# Pairing a minibinder with a strand of ribosomal protein uL22

A histidine marked the binding site on large ribosomal subunit protein uL22 from the TACK group. It sat on a β-strand, with valines on one side and a cluster of basic residues on the other. No binding was measured; all structures and outcomes described here were computed.

Target sequence: MPSFRYSLVEADKSRSAKASLREVRISPKHAVEVARFVKGLRIPEARERLEAVVKREIPVPFRRYRKKVPHRRGVEGFDSGRYPVKTARFFLRLISQLEANAEYKGLSPDRMRITGIVVHRGRKLKRYMPRAFGRATPRFETLTHVEALAVEEAG

Starting minibinder, 79 residues: EEIYVNVYVEKNEYGDYEIYIYIYYPDGSIWESFIIFPGDEETVRQVIENTLYNVFGDNITMEWKKEGPDYKIIVRPHQ

The two are predicted to dock like this:
Amino acid sequence: MPSFRYSLVEADKSRSAKASLREVRISPKHAVEVARFVKGLRIPEARERLEAVVKREIPVPFRRYRKKVPHRRGVEGFDSGRYPVKTARFFLRLISQLEANAEYKGLSPDRMRITGIVVHRGRKLKRYMPRAFGRATPRFETLTHVEALAVEEAG
Amino acid sequence: EEIYVNVYVEKNEYGDYEIYIYIYYPDGSIWESFIIFPGDEETVRQVIENTLYNVFGDNITMEWKKEGPDYKIIVRPHQ
């Protein structure tokens, strides 16, 4: 039974590895910023930086968006940064899974670069759900799904 | 029953594509996705298609009302 589909396209499957986190309880907004933070890094570099975030040694820059374009990309600047420790811990799990999948394929995680990341925000249910007390209460739980692709560098 | 999808694509200063996907369900709920990766224009469209098939399964049609960089897509599930 297939348990997961990936959105990202692999240019060379023999030199790439994928991993995902499914339905995790982390802020999707934090996940987007951490994704930008580690995109393009080699796997060991990403791990080192994420560990530093967890120890509050380096912050993750958070983008400020223009308010009059709420559903559009529009970066006005950056805050001084934050320490999304919970999200960073989950990304460390993602990195470890990525390493394991790479090793299974015979690749060298030390030479692999994180080339793509996907963050899916869980669908918010706006329909009322009947309860024993007759109150219609929307379910607001947001579950995040994260996908990562890494590619082994030739040299 | 038709499901409306808006996609916003931009290229950042590092040459990566950043894709924002919004799916508007008839019940008023919204599904959101953010994707960052290097690639070319053909890859962007395939990533969007892959994502929509992941969400809806393969038994759908996609009507591309507006092509990039800001796509509009109508998704129709088959009976």

That histidine was the target's H120. The binder's third strand ran alongside it, pairing backbone to backbone with target I117, V119 and R121, while the binder's helix met the target's N-terminal loop. Each mutant of the binder was made from the best design so far and compared with it, and mutations were carried forward only where stated.

## The paired strands

I30A with S33Q, both in the third strand, came out far behind in the prediction. Residue 30 lost its glancing contact with target R123 and K124. Q33 kept the hydrogen bond to target H120 and added packing there, but binder F34 came away from target R36. The effects of the two mutations could not be separated.

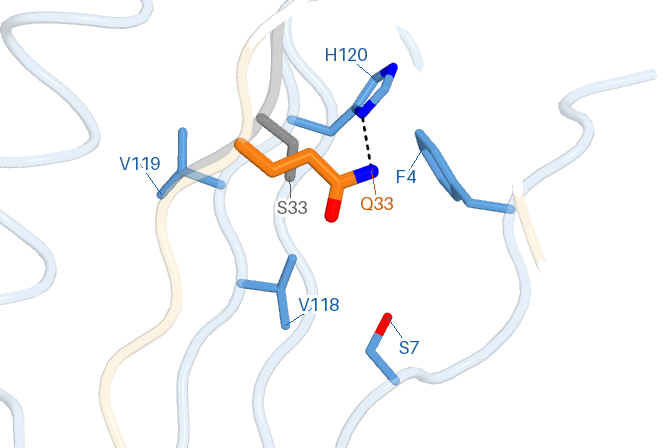
S33Q near target S7, V118 and H120, with the old side chain gray, the new one orange and target residues blue. Here and below, any dashes link polar atoms that lie close in one sampled model; the text goes by what most predictions agree on, which may be fewer bonds.

Combining F37Q in that strand with T51Y in the helix put the mutant far behind. Q37 still touched target L8 and bonded to the backbone of V9, while residue 51 traded its hydrogen bond to target S7 for contact with H120. The binder shifted, and its E32 lost a salt bridge to target R121.

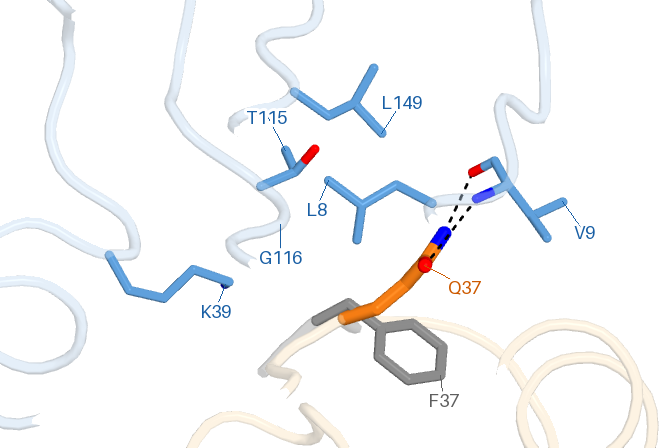
F37Q among target L8, V9, K39 and T115.

F34I, in the middle of the strand, fell far behind in the prediction. The phenylalanine had rested against target V32, R36 and V119. Isoleucine preserved the backbone pairing but packed only against V32, suggesting that it lacked the reach to span the target's helix and strand.

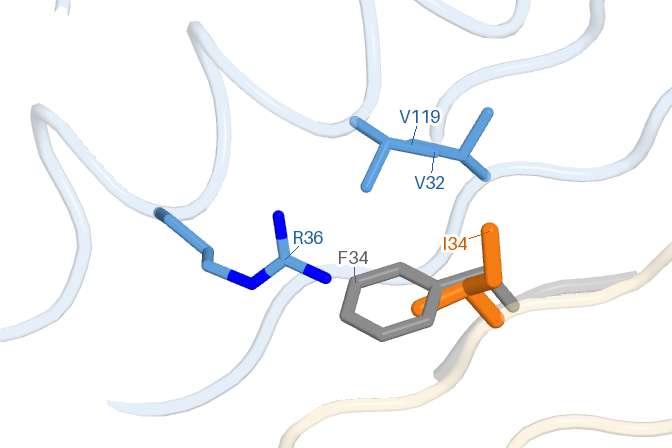
F34I facing target V32, R36 and V119.

W31N, earlier in the strand, came out far ahead and was carried forward. Tryptophan had lain against target H120 and R123; asparagine stayed against R123 and hydrogen-bonded to the backbone of R121. A smaller, polar side chain probably suited this exposed stretch of backbone better.

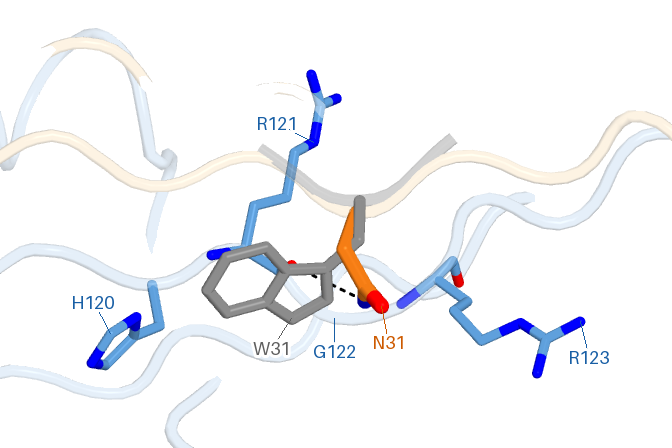
W31N beside target H120, R121, G122 and R123.

The prediction placed F34L far behind the best design so far. Like isoleucine, leucine held the backbone pairing but packed against target V32 alone. The binder also moved, breaking bonds to target R123 and K124. Hydrophobicity apparently could not replace the broad aromatic ring.

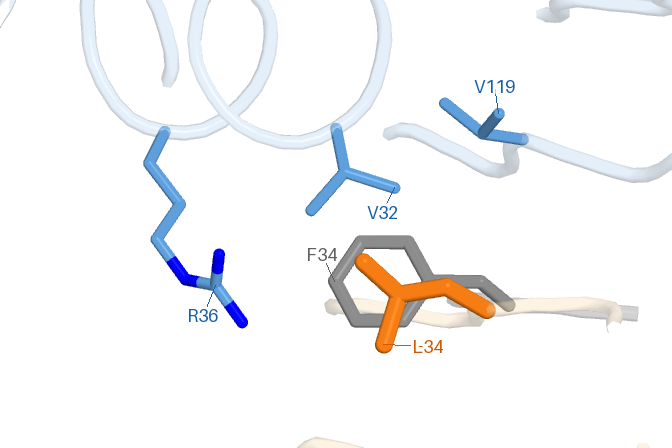
F34L with target V32, R36 and V119.

## The flanks of the paired strands

Y20W, in the second strand, came out about level. Tyrosine's hydrogen bond to target R36 gave way to packing against V32 and R72, perhaps an even exchange of polar contact for buried surface.

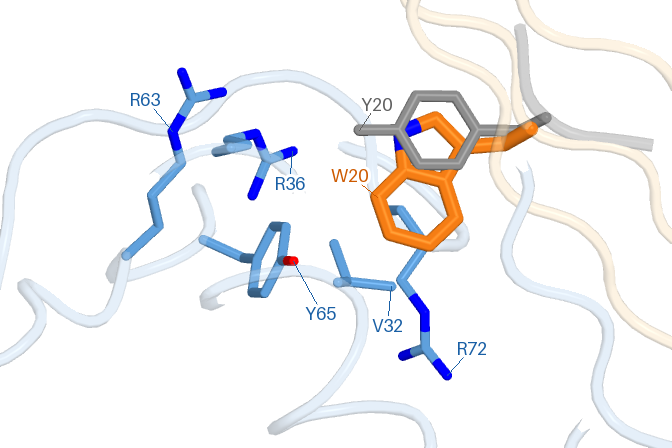
Y20W near target V32, R36, Y65 and R72.

V47L in the helix, together with P69K in a loop, left the prediction essentially unchanged. Valine had only grazed target S7 and V9, whereas leucine reached L8. Residue 69 lost a faint contact with target R73.

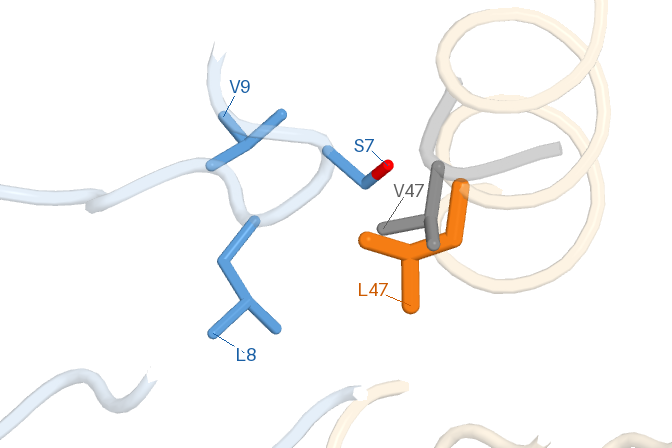
V47L beside target S7, L8 and V9.

The mutant carrying Y25L and I35V, in the second and third strands, came out behind. V35 still met target V118, but L25 lost tyrosine's contact with target R123, and binder I30 no longer paired with target K124. Loosening around this basic loop was a plausible cause, although neither mutation was tested alone.

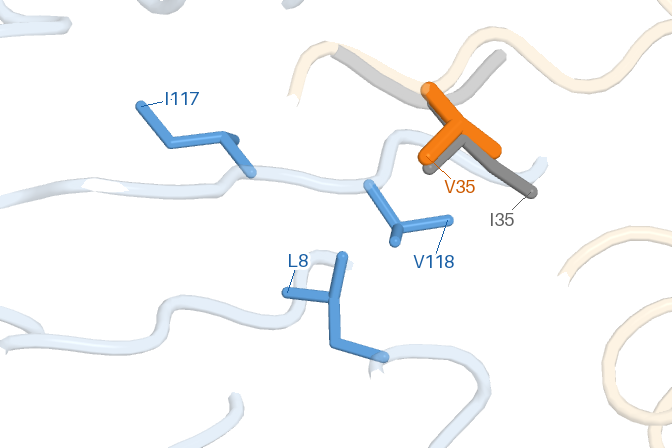
I35V with target L8, I117 and V118.

F37Y with the loop mutation D58P finished about even with the best design so far. Either ring at position 37 lay against target L8. Proline removed the salt bridge to target R5, which seemed dispensable in this combination.

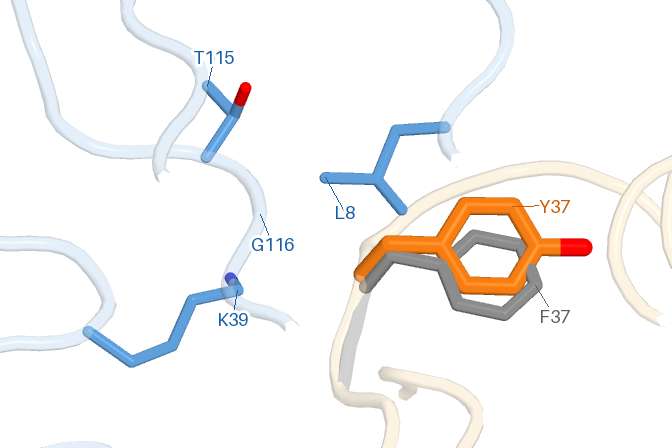
F37Y near target L8, K39 and T115.

## The basic cluster and the N-terminal loop

E32K, a charge reversal in the third strand, came out far behind in the prediction. The backbone bond to target R121 survived, but the salt bridge and packing did not, and binder Y25, D27 and S29 let go of target R123. Repulsion between lysine and this basic surface was the likely reason.

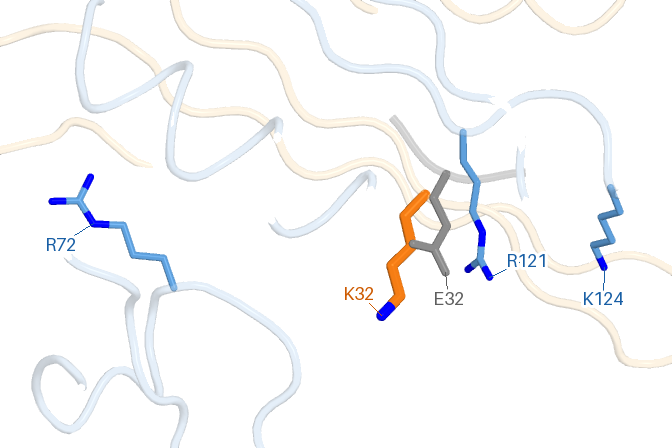
E32K among target R72, R121 and K124.

With D27W in a loop and V55I in the helix, the design fell behind. The aspartate had formed a salt bridge with target R123; tryptophan found no lasting partner, and neighbouring contacts with R123 and K124 lapsed. I55 merely brushed target H120. The lost charge may have mattered, though it was not isolated.

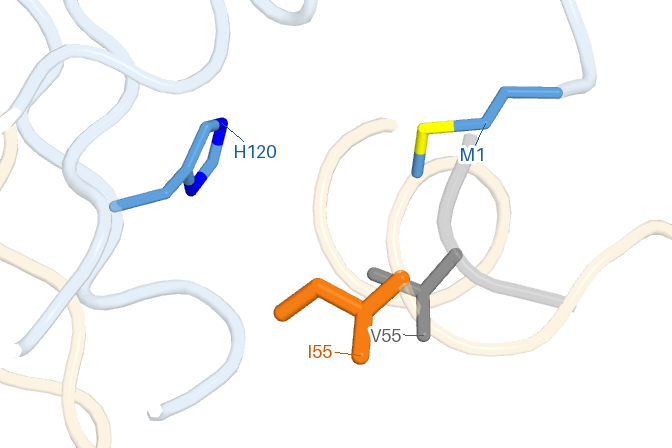
V55I near target M1 and H120.

S33T in the strand and N54S in the helix together made little predicted difference. Threonine retained a hydroxyl and the hydrogen bond to target H120, adding some packing. S54 maintained the contacts with target R5 but gave up a hydrogen bond to S7.

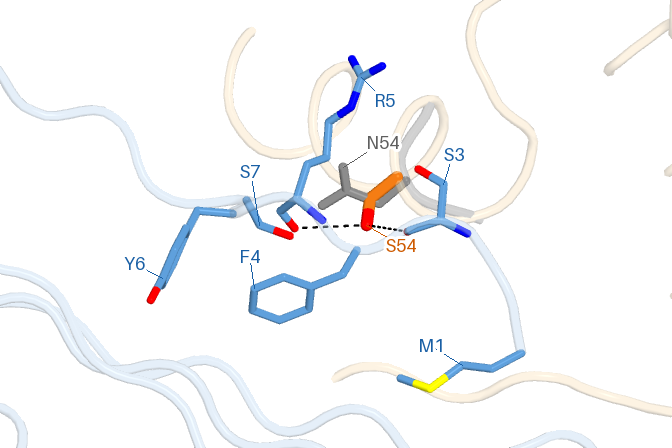
N54S alongside target M1, R5 and S7.

The helix mutations V47S and N54Q came out roughly level. Serine, like valine, only skimmed the target's N-terminal loop. Q54 still bonded to the backbone of target R5, no longer packed against it, and exchanged S7 for E147 as a hydrogen-bond partner. Position 54 appeared to accept several polar side chains.

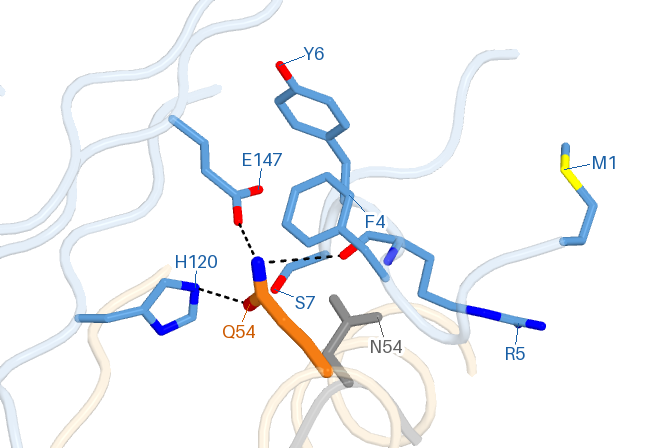
N54Q with target R5, S7 and E147.

## Between the target's helix and strand

I36G, in the third strand, landed far behind in the prediction. Isoleucine had packed against target K39 and I117 and paired with the I117 backbone. Glycine did neither, and the binder shifted, losing the salt bridges from its E18 to target R36 and R63. Removing the side chain probably cost both buried surface and strand rigidity.

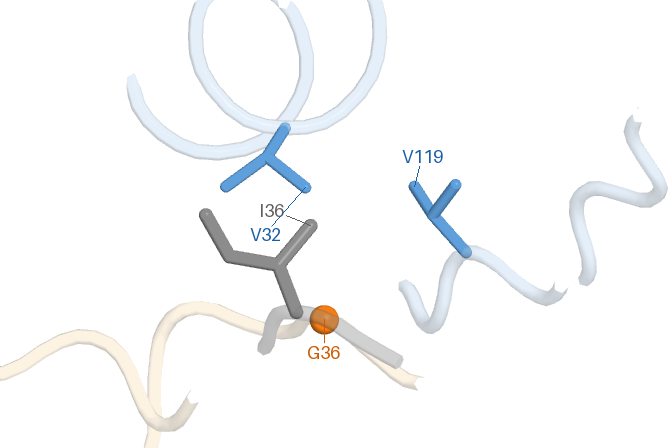
I36G near target V32 and V119, with the old binder laid onto the new pose.

I36K, at the same position, came out far behind. The binder could not be placed reliably, so no new contacts could be read. A positive charge would plausibly fit poorly where isoleucine had met target K39 and I117.

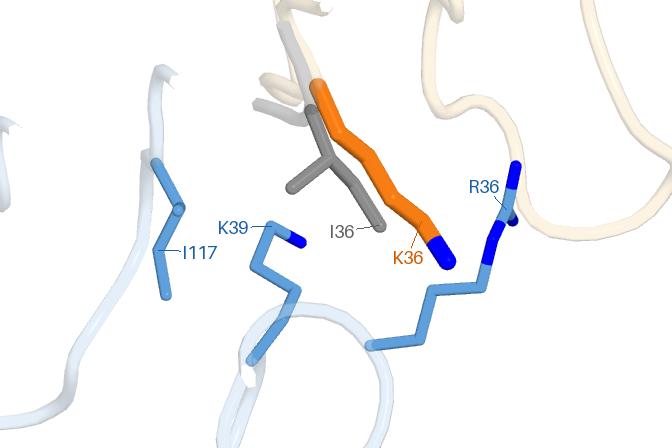
I36K with target R36, K39 and I117.

Changing two neighbours, F34Q and I35Y, left the mutant far behind. The original pair had covered target V32, R36, V118 and V119, and their replacements yielded no dependable arrangement of the complex. Loss of the ring at 34 fitted the earlier results, while the share of Y35 remained unknown.

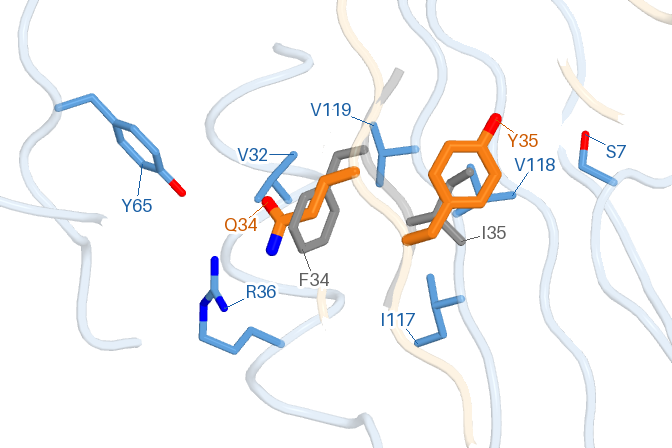
F34Q and I35Y among target V32, R36, V118 and V119.

## The polar rim

Y22E with I30T, in the second and third strands, came out ahead in the prediction, and both were kept. Residue 22 scarcely reached target H71 before or after. T30 preserved the backbone pairing with target K124 and added hydrogen bonds to R121, while binder N31 gained one to target H120. These contacts suggested a role for threonine without excluding one for glutamate.

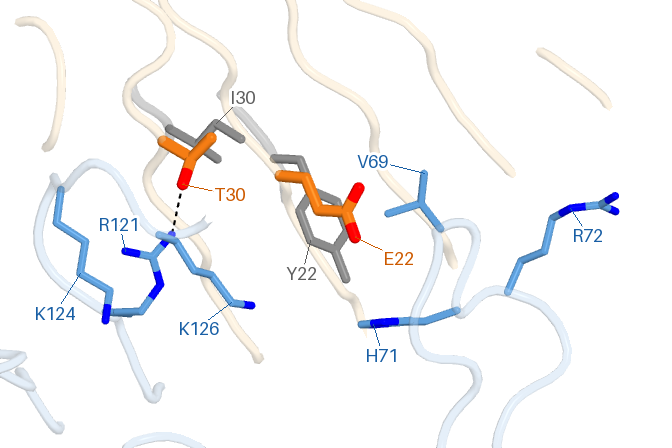
I30T and Y22E near target H71, R121 and K124.

Y8H in the first strand and E18D in the second put the design far behind. Histidine lost tyrosine's contact with target H71. The shorter aspartate kept the salt bridge to target R36 but not that to R63. Reduced reach at either position could have contributed.

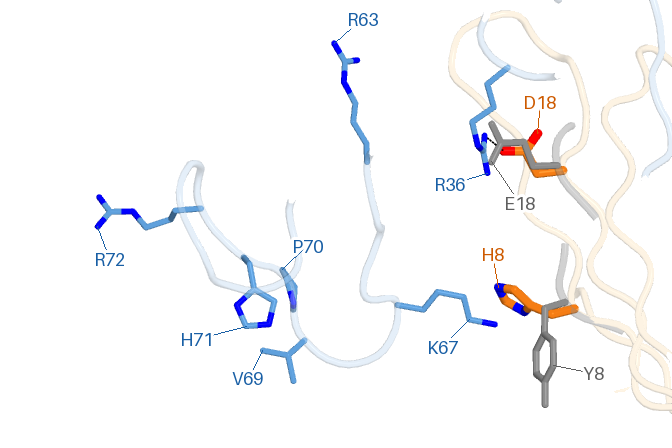
E18D and Y8H with target R36, R63 and H71.

N31E and P38E, near opposite ends of the third strand, came out ahead and were retained. E31 preserved asparagine's contacts and also lay against target G122. Where proline had simply rested on target T115, E38 added a backbone hydrogen bond to it and salt bridges to K39 and R113. Charge complementarity and longer pairing may both have helped, but neither mutation could be credited alone.

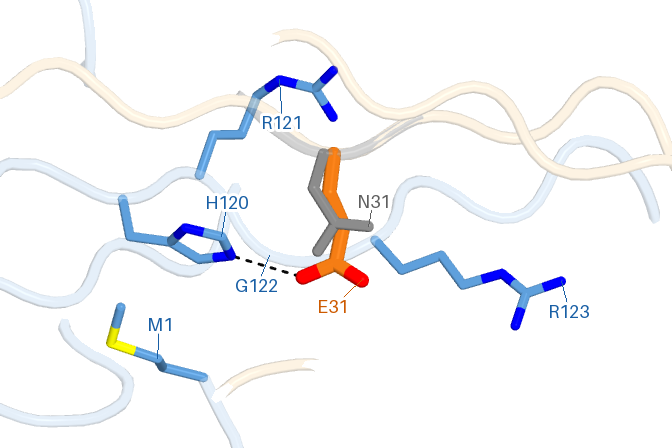
N31E beside target H120, G122 and R123.

## The whole interface

The best design overall carried Y22E, I30T, W31E and P38E. It came out far ahead of the start, with a confidently predicted interface.

Final sequence: EEIYVNVYVEKNEYGDYEIYIEIYYPDGSTEESFIIFEGDEETVRQVIENTLYNVFGDNITMEWKKEGPDYKIIVRPHQ

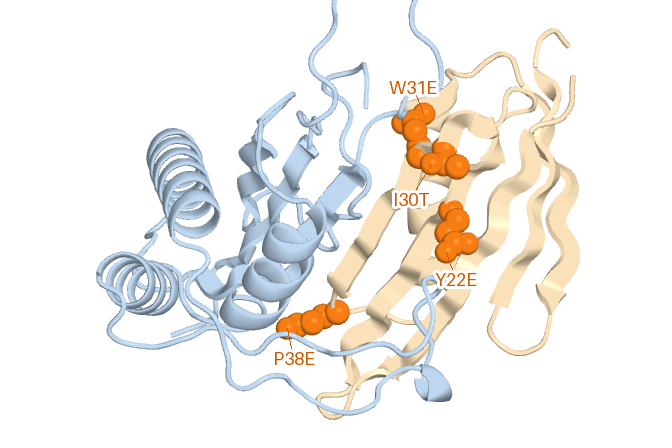
The final complex, with the target pale blue, the binder pale orange and side chains that differ from the start as orange spheres.

The predictions favored a binder strand paired along target residues 115 to 124 and anchored by an aromatic F34, a hydrophobic I36 and an acidic E32 facing target R121. At binder position 31 they preferred a smaller polar side chain to tryptophan. Evidence from paired mutations, which was less direct, supported binder T30 and E38 at the strand's ends, Y25 and D27 beside target R123, and Y8 and E18 toward target H71, R36 and R63.

Binder positions 20, 47, 54, 58 and 69 tolerated the replacements tried, and position 37 accepted either phenylalanine or tyrosine. The choices to avoid for predicted binding were aliphatic substitutes for the ring at 34, glycine at 36, and lysine at 32 or 36, where the target was already positively charged.